Editing a minibinder against human cell adhesion molecule 2

Our starting design was a 91-residue minibinder that laid its beta sheet against the Ig-like C2-type domain of human cell adhesion molecule 2. Every structure here was modeled, and every verdict on binding was a prediction drawn from the modeled interface, not a measurement.

Target sequence: PSVKIIPSTPFPQEGQPLILTCESKGKPLPEPVLWTKDGGELPDPDRMVVSGRELNILFLNKTDNGTYRCEATNTIGQSSAEYVLI

Starting design: GLSEKLLRKLVRRAIAQIRDVDLDPDNAEFLEIEFLGDVDKYESFEVEYTVDGNEYDAIIWADPKNLIAYVFLFIDGITRPFPLPYDPDDN

This is the structural model for those sequences.
């Protein structure tokens, strides 16, 4: 199944919250999904909180730019999507 | 809401701004356009389309008060946002 990442705002701004939601059309994704940044672990686990299909960045820092990836795995296979935060 | 004509135009305009993938907006063909309801202050639409036979999705969040649409193209697994002001006469 294909997945996509939908941000909570069309224009993220420093100091503001951002939620990235990992969605698929038609079928619910298994939870939890795996979130990574730039191919590695998310920074700042107290500020970047994963809940179900959502990555909640409580407030944006300038250093949060990069590529965020969600991965969902079920018995059929693995799907992933990316969102580039600037 | 936004007309299908305007929604198609917005998707083509967003495709034209992509620099890292070679997609020709003039070769886009539209399969389905669906109003998804309101998301916050935005009217939300989903647009399914093809470019040169490959299928893609877009989501459009329209802000009719400010005459701007935020087009999210989902291409090669990457969400690509484009803020596109629009002319209400194109609606």
């Amino acid at each position: 199944p294909s997945v996509k990442i939908i941000p909570s705002t069309p224009f993220p701004q420093e100091g503001q919250p951002l939620i990235l939601t990992c969605e698929s059309k038609g079928k619910p994704l298994p939870e939890p999904v795996l979130w990574t940044k730039d191919g590695g672990e998310l920074p700042d686990p107290d500020r970047m909180v994963v809940s179900g299909r959502e990555l909640n960045i409580l407030f944006l820092n300038k250093t949060d730019n990069g590529t965020y990836r969600c991965e969902a795995t079920n018995t059929i296979g693995q799907s992933s999507a990316e969102y580039v935060l600037i | 809401g936004l007309s299908e004509k305007l929604l198609r135009k917005l998707v083509r305009r967003a495709i034209a701004q992509i620099r890292d993938v070679d997609l020709d907006p003039d070769n886009a063909e539209f399969l389905e356009i669906e109003f998804l309801g309101d998301v916050d202050k935005y009217e939300s639409f989903e647009v399914e389309y093809t470019v040169d036979g490959n299928e893609y999705d877009a989501i459009i969040w329209a802000d009719p008060k400010n005459l701007i649409a935020y087009v999210f193209l989902f291409i090669d697994g990457i969400t690509r946002p484009f803020p596109l002001p629009y002319d209400p006469d194109d609606n």

The binder's Tyr42, Ile59, Trp61, Tyr70, Phe72, Phe74 and Pro83 covered a stretch of the target running from Lys4 to Phe11. Its acidic Glu46, Glu48 and Asp57 met the target's Lys4 and Lys25, while its Gly77 and Thr79 hydrogen-bonded, backbone to backbone, with target Glu82. This design was our first running best.

1. When Trp61Phe was introduced into the running best, predicted binding was essentially unchanged. On the binder's third strand, tryptophan had lain against target Ile6, Ser8, Thr9 and Pro10; the smaller phenylalanine touched Pro7 and Pro10. Among other shifts, binder Glu55 replaced Glu46 in a salt bridge to target Lys25, and binder Pro83 lost target Phe11. Gains and losses apparently balanced, and the edit was not kept.

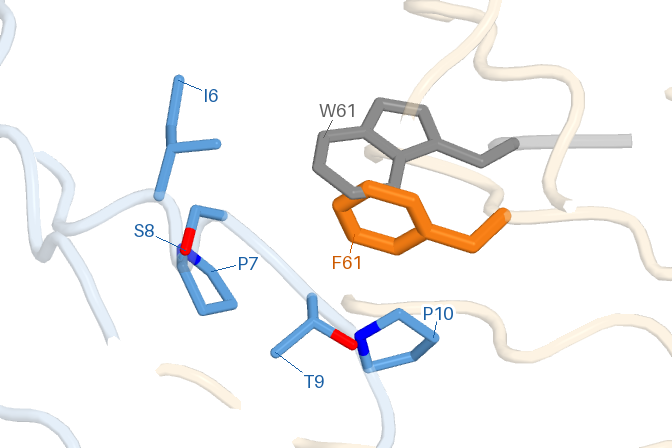
Trp61Phe, with the old side chain in gray, the new one in orange, and target Ile6 through Pro10 in blue. Dashes in these pictures mark polar contacts in a single prediction; a bond that most other predictions lack is treated as absent in the text.

2. Our model estimated that Glu46Leu together with Asp57Gly greatly diminished binding. Glu46, on the second strand, had formed salt bridges with target Lys4 and Lys25, and Asp57, on the third, with Lys4. The variant could not be placed reliably on the target. Lost charge or a strand loosened by glycine might have been responsible, but the edits' effects could not be separated.

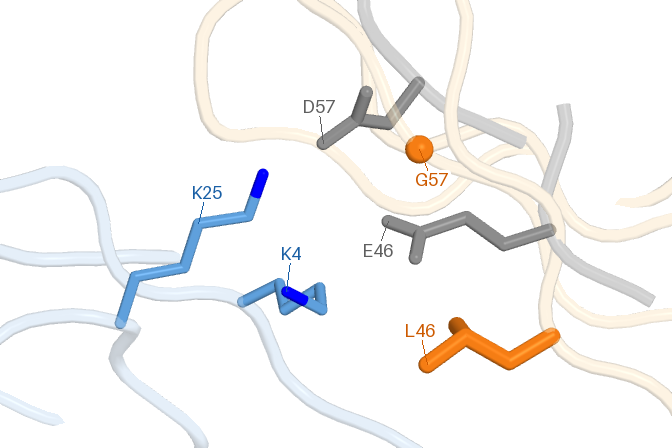
Glu46Leu and Asp57Gly, with target Lys4 and Lys25.

3. Trp61Thr left the design a much weaker predicted binder. The broad ring that had covered target Ile6 and the Ser8 to Pro10 loop was gone, and no dependable bound arrangement emerged. Since phenylalanine had been tolerated, threonine was probably too small or too polar to cover this surface.

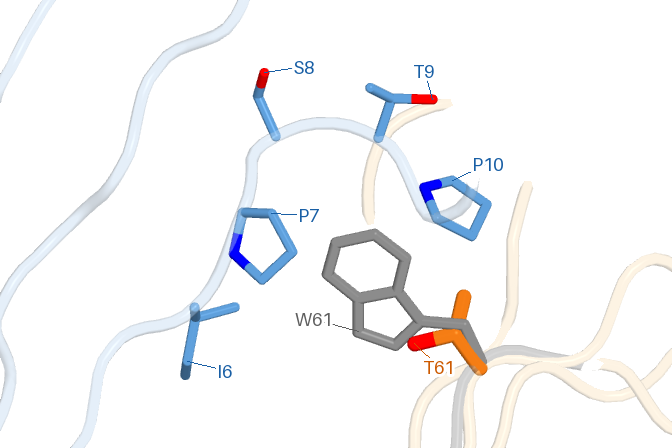
Trp61Thr laid onto the earlier design's pose, with target Ile6 through Pro10.

4. When Glu46Trp was introduced, predicted binding was weakened. A bulky, neutral ring replaced the carboxylate that had paired with target Lys4 and Lys25, and the binder's placement became uncertain. Those salt bridges may have mattered in this design, though the ring's bulk could also have contributed.

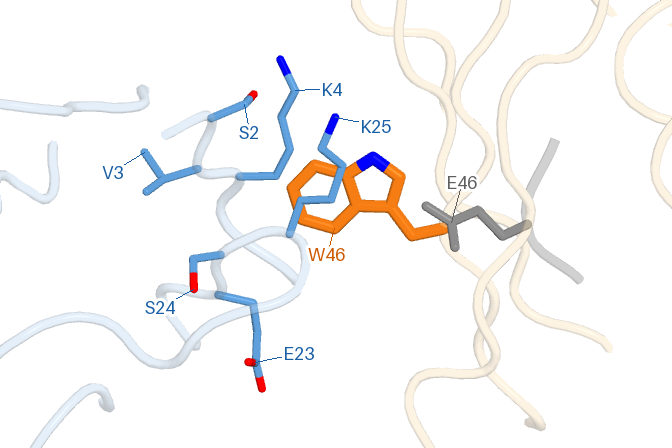
Glu46Trp, with target Ser2 through Lys4 and Glu23 through Lys25.

5. Our model estimated that Glu48Asn did not appreciably change binding. This second-strand glutamate had made a salt bridge to target Lys25, which asparagine only grazed, and binder Pro83 lost its contact with target Phe11. The bridge seemed dispensable, as charge pairs exposed to water often are. The starting design remained the running best.

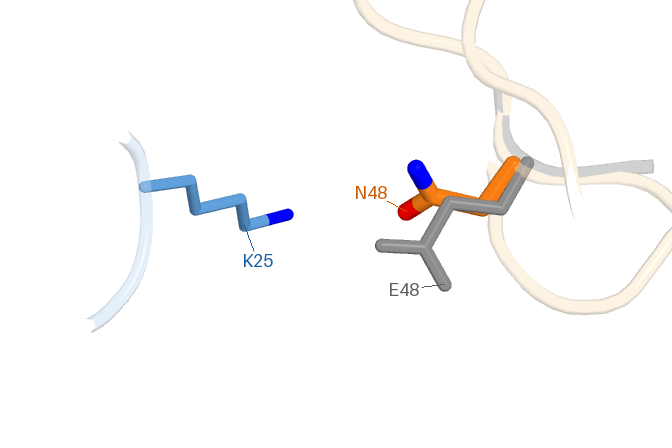
Glu48Asn, with target Lys25.

6. Phe74Asp made the design a far weaker binder in the prediction. From the fourth strand, phenylalanine had rested against target Lys4 and Ile6; with aspartate, the model found no convincing fit. An acid might seem a natural partner for lysine, but the ring had probably been using the lysine's hydrocarbon stem, along with the isoleucine, as a nonpolar surface.

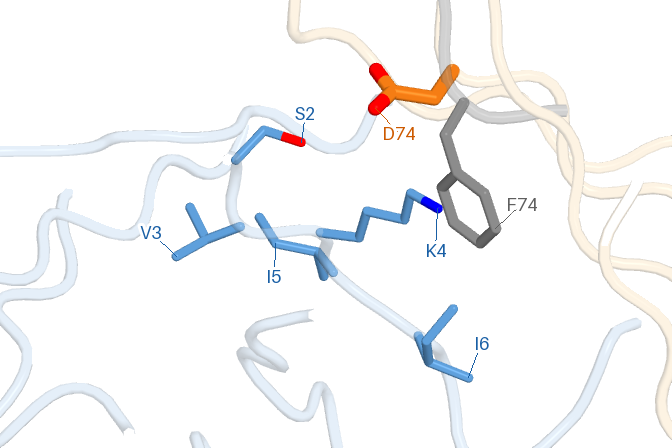
Phe74Asp, with target Ser2 through Ile6.

7. When Glu46Ala was introduced, modeled binding was weakened. Alanine could not form the salt bridges to target Lys4 and Lys25, and the complex was poorly defined. Because a small replacement had now hurt as a large one had, lost charge looked a likelier cause than crowding, at least in the starting design.

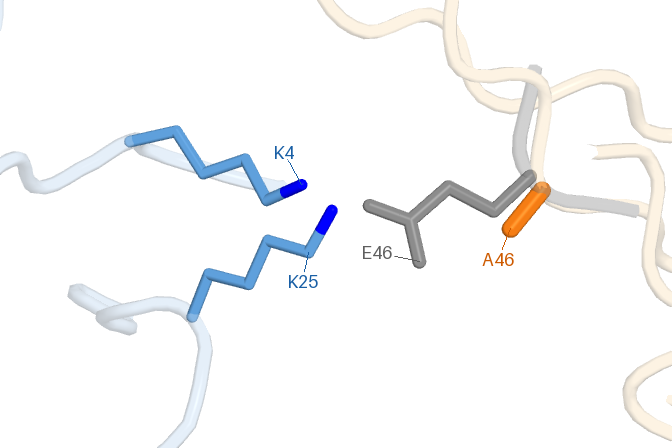
Glu46Ala, with target Lys4 and Lys25.

8. Our model estimated that Phe72Trp sharply diminished binding. Phenylalanine on the fourth strand had nestled against target Pro7 and Pro10, and the variant had no trustworthy placement. Aromatic faces generally suit proline rings, so the likely difficulty was fitting the larger indole into the same space.

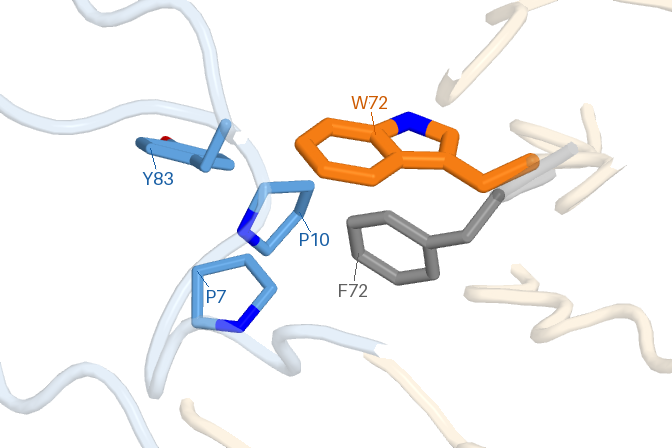
Phe72Trp, with target Pro7, Pro10 and Tyr83.

9. Asp76Gly left the design a stronger predicted binder. Neither residue at this loop position made lasting contact with the target, so the contacts did not explain the gain. Glycine may have eased the turn beside binder Gly77, which bonded to the backbone of target Glu82. This variant became the running best.

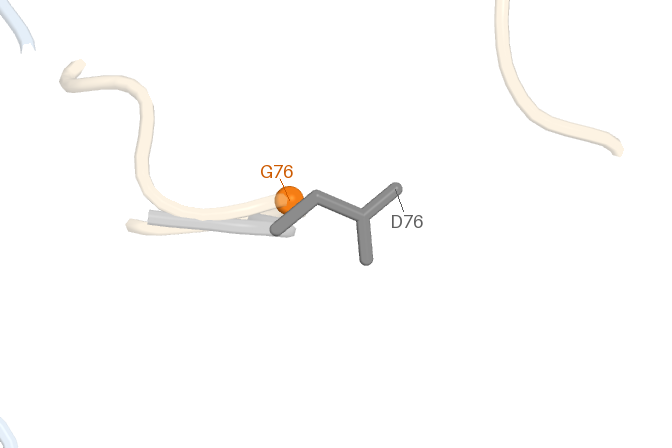
Asp76Gly, with no target residue near enough to be drawn.

10. When Trp61Ser and Phe72Asp were introduced together, predicted binding fell steeply. Small polar groups replaced the rings that had covered the target from Ile6 to Pro10, and the model could not settle on a complex. Loss of nonpolar cover was the probable cause, although neither edit's share could be determined.

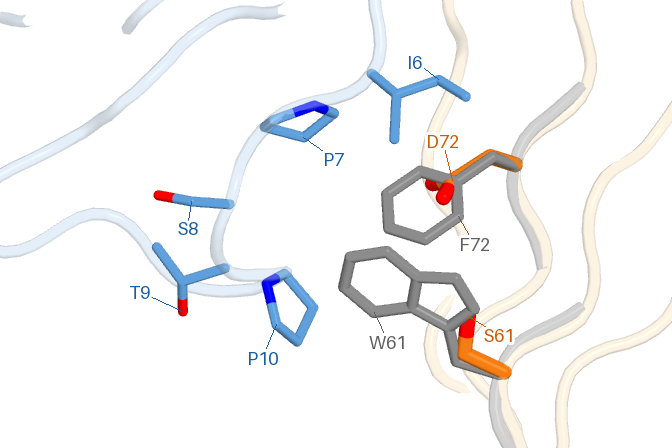
Trp61Ser and Phe72Asp laid onto the earlier design's pose, with target Ile6 through Pro10.

11. Our model estimated that Gly77Tyr with Thr79Met greatly diminished binding. Gly77 in the loop and Thr79 on the fifth strand had paired with the backbone of target Glu82. Thr79 had also hydrogen-bonded to the backbone of target Ile5 and leaned on Tyr83. No reliable arrangement remained. Tyrosine might have strained the turn, and methionine lacked threonine's hydroxyl; either could have upset the pairing.

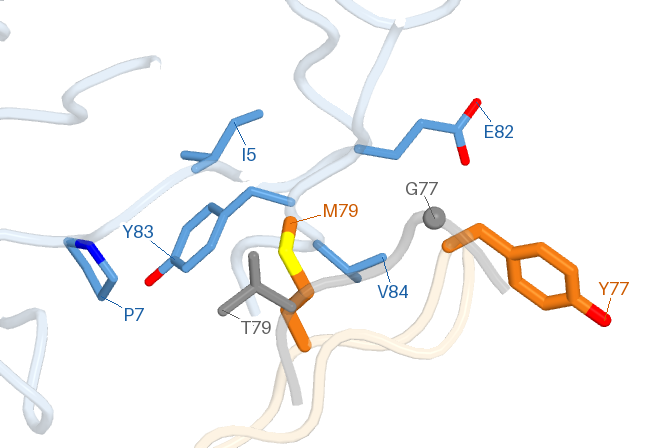
Gly77Tyr and Thr79Met, with target Ile5, Pro7, Glu82, Tyr83 and Val84.

12. Arg19Lys together with Trp61Phe made the design a stronger predicted binder. Loop position 19 had no persistent contact with the target before or after. Phe61 kept target Ser8 and Pro10 but gave up Ile6 and Thr9, while binder Ile59 regained a contact with target Ile6 and binder Glu46 lost its bridge to target Lys25. Trp61Phe alone had been neutral, but that was before Asp76Gly, so neither edit could be credited by itself. Both were carried forward.

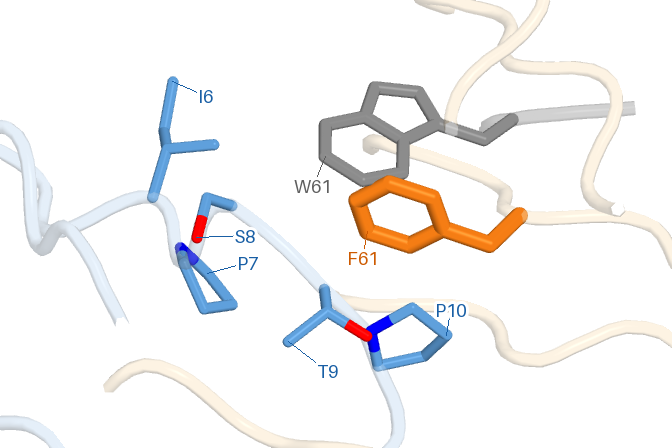
Trp61Phe, with target Ile6, Pro7, Ser8, Thr9 and Pro10.

13. When Glu46Tyr was introduced into the running best, predicted binding stayed about the same. Glutamate had by now been bridging only to target Lys4, and tyrosine found no consistent partner. That reduced role might explain why this replacement was tolerated when alanine and tryptophan had not been, though both the residue and the background differed. Glu46 was retained.

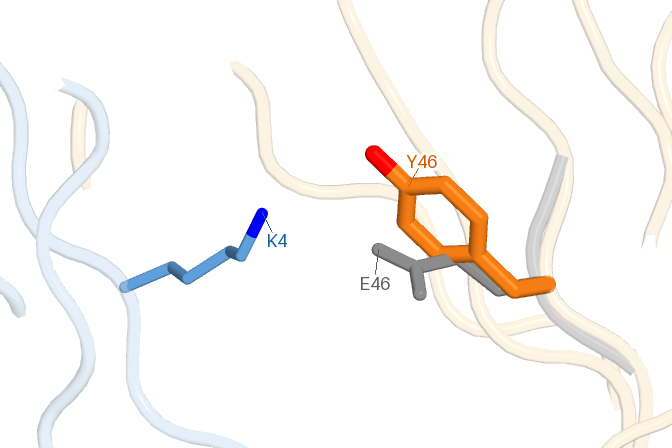
Glu46Tyr, with target Lys4.

14. Our model estimated that Phe74Gln severely diminished binding. The ring that had lain on target Lys4 and Ile6 was removed, and the binder's position became doubtful. Neutral glutamine had fared as poorly as charged aspartate, suggesting that the missing nonpolar surface was the shared problem.

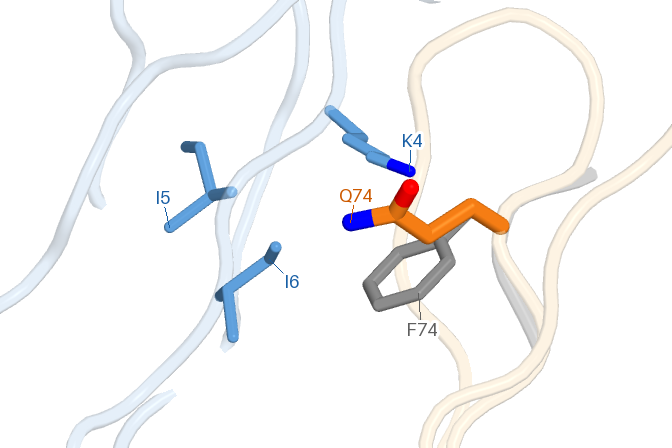
Phe74Gln laid onto the earlier design's pose, with target Lys4, Ile5 and Ile6.

15. Thr79Asp left the design a much weaker binder in the model. Threonine had linked the backbones of target Ile5 and Glu82 while touching Tyr83; aspartate gave no credible complex. Threonine's hydroxyl, methyl group and preference for strands probably all suited this spot, and a negative charge near target Glu82 may have added to the cost.

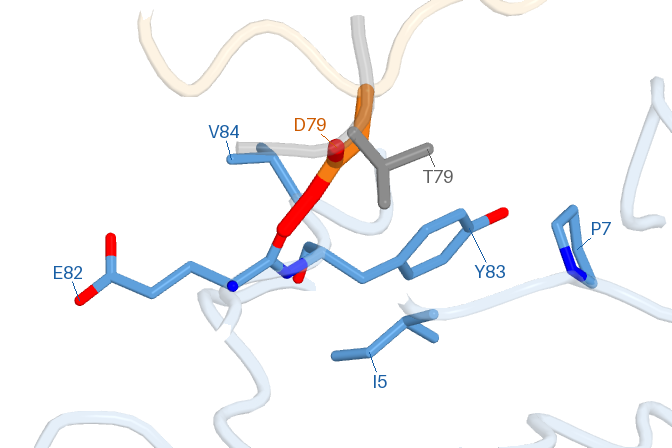
Thr79Asp, with target Ile5, Pro7, Glu82, Tyr83 and Val84.

16. When Tyr70Thr was introduced, predicted binding improved. Both residues touched target Pro10 from the fourth strand, but with threonine present, binder Pro83 recovered its contact with target Phe11. The smaller, strand-favoring side chain may have let the surfaces settle together. The edit was kept.

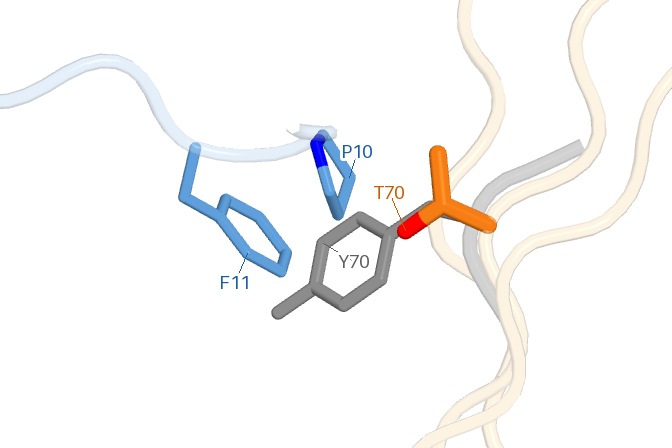
Tyr70Thr, with target Pro10 and Phe11.

The best design overall carried Arg19Lys, Trp61Phe, Tyr70Thr and Asp76Gly. Its interface was modeled with confidence, and it was predicted to bind far better than the starting design.

Final design: GLSEKLLRKLVRRAIAQIKDVDLDPDNAEFLEIEFLGDVDKYESFEVEYTVDGNEYDAIIFADPKNLIATVFLFIGGITRPFPLPYDPDDN

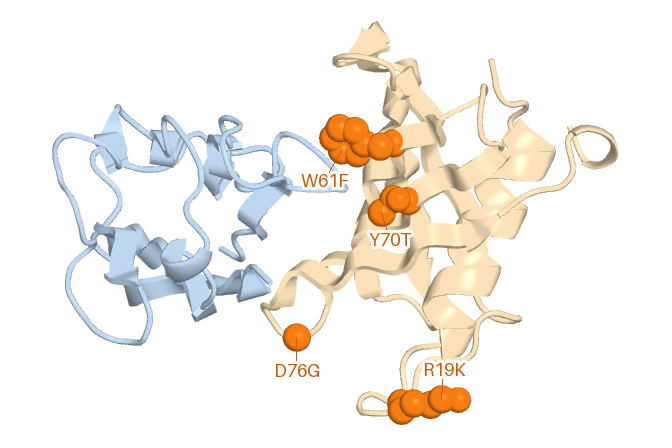
The final complex, with the target in pale blue, the binder in pale orange, and the side chains that differ from the start as orange spheres.

So what did this target want from a binder? The predictions favored aromatic cover for the target's Lys4 to Pro10 stretch: phenylalanine at binder positions 72 and 74, and phenylalanine or tryptophan at 61. Every variant with a polar replacement at these positions did far worse, as did the one with tryptophan at 72. They also favored keeping binder Gly77 and Thr79 against the backbone of target Glu82, avoiding aspartate at 79, and using the smaller glycine at 76 and threonine at 70.

Around target Lys4 and Lys25, the predictions favored an acidic patch, supplied in the end by binder Glu46, Glu48, Glu55 and Asp57. Individual acids could sometimes be spared, but removing one that bridged to both Lys4 and Lys25 consistently weakened predicted binding.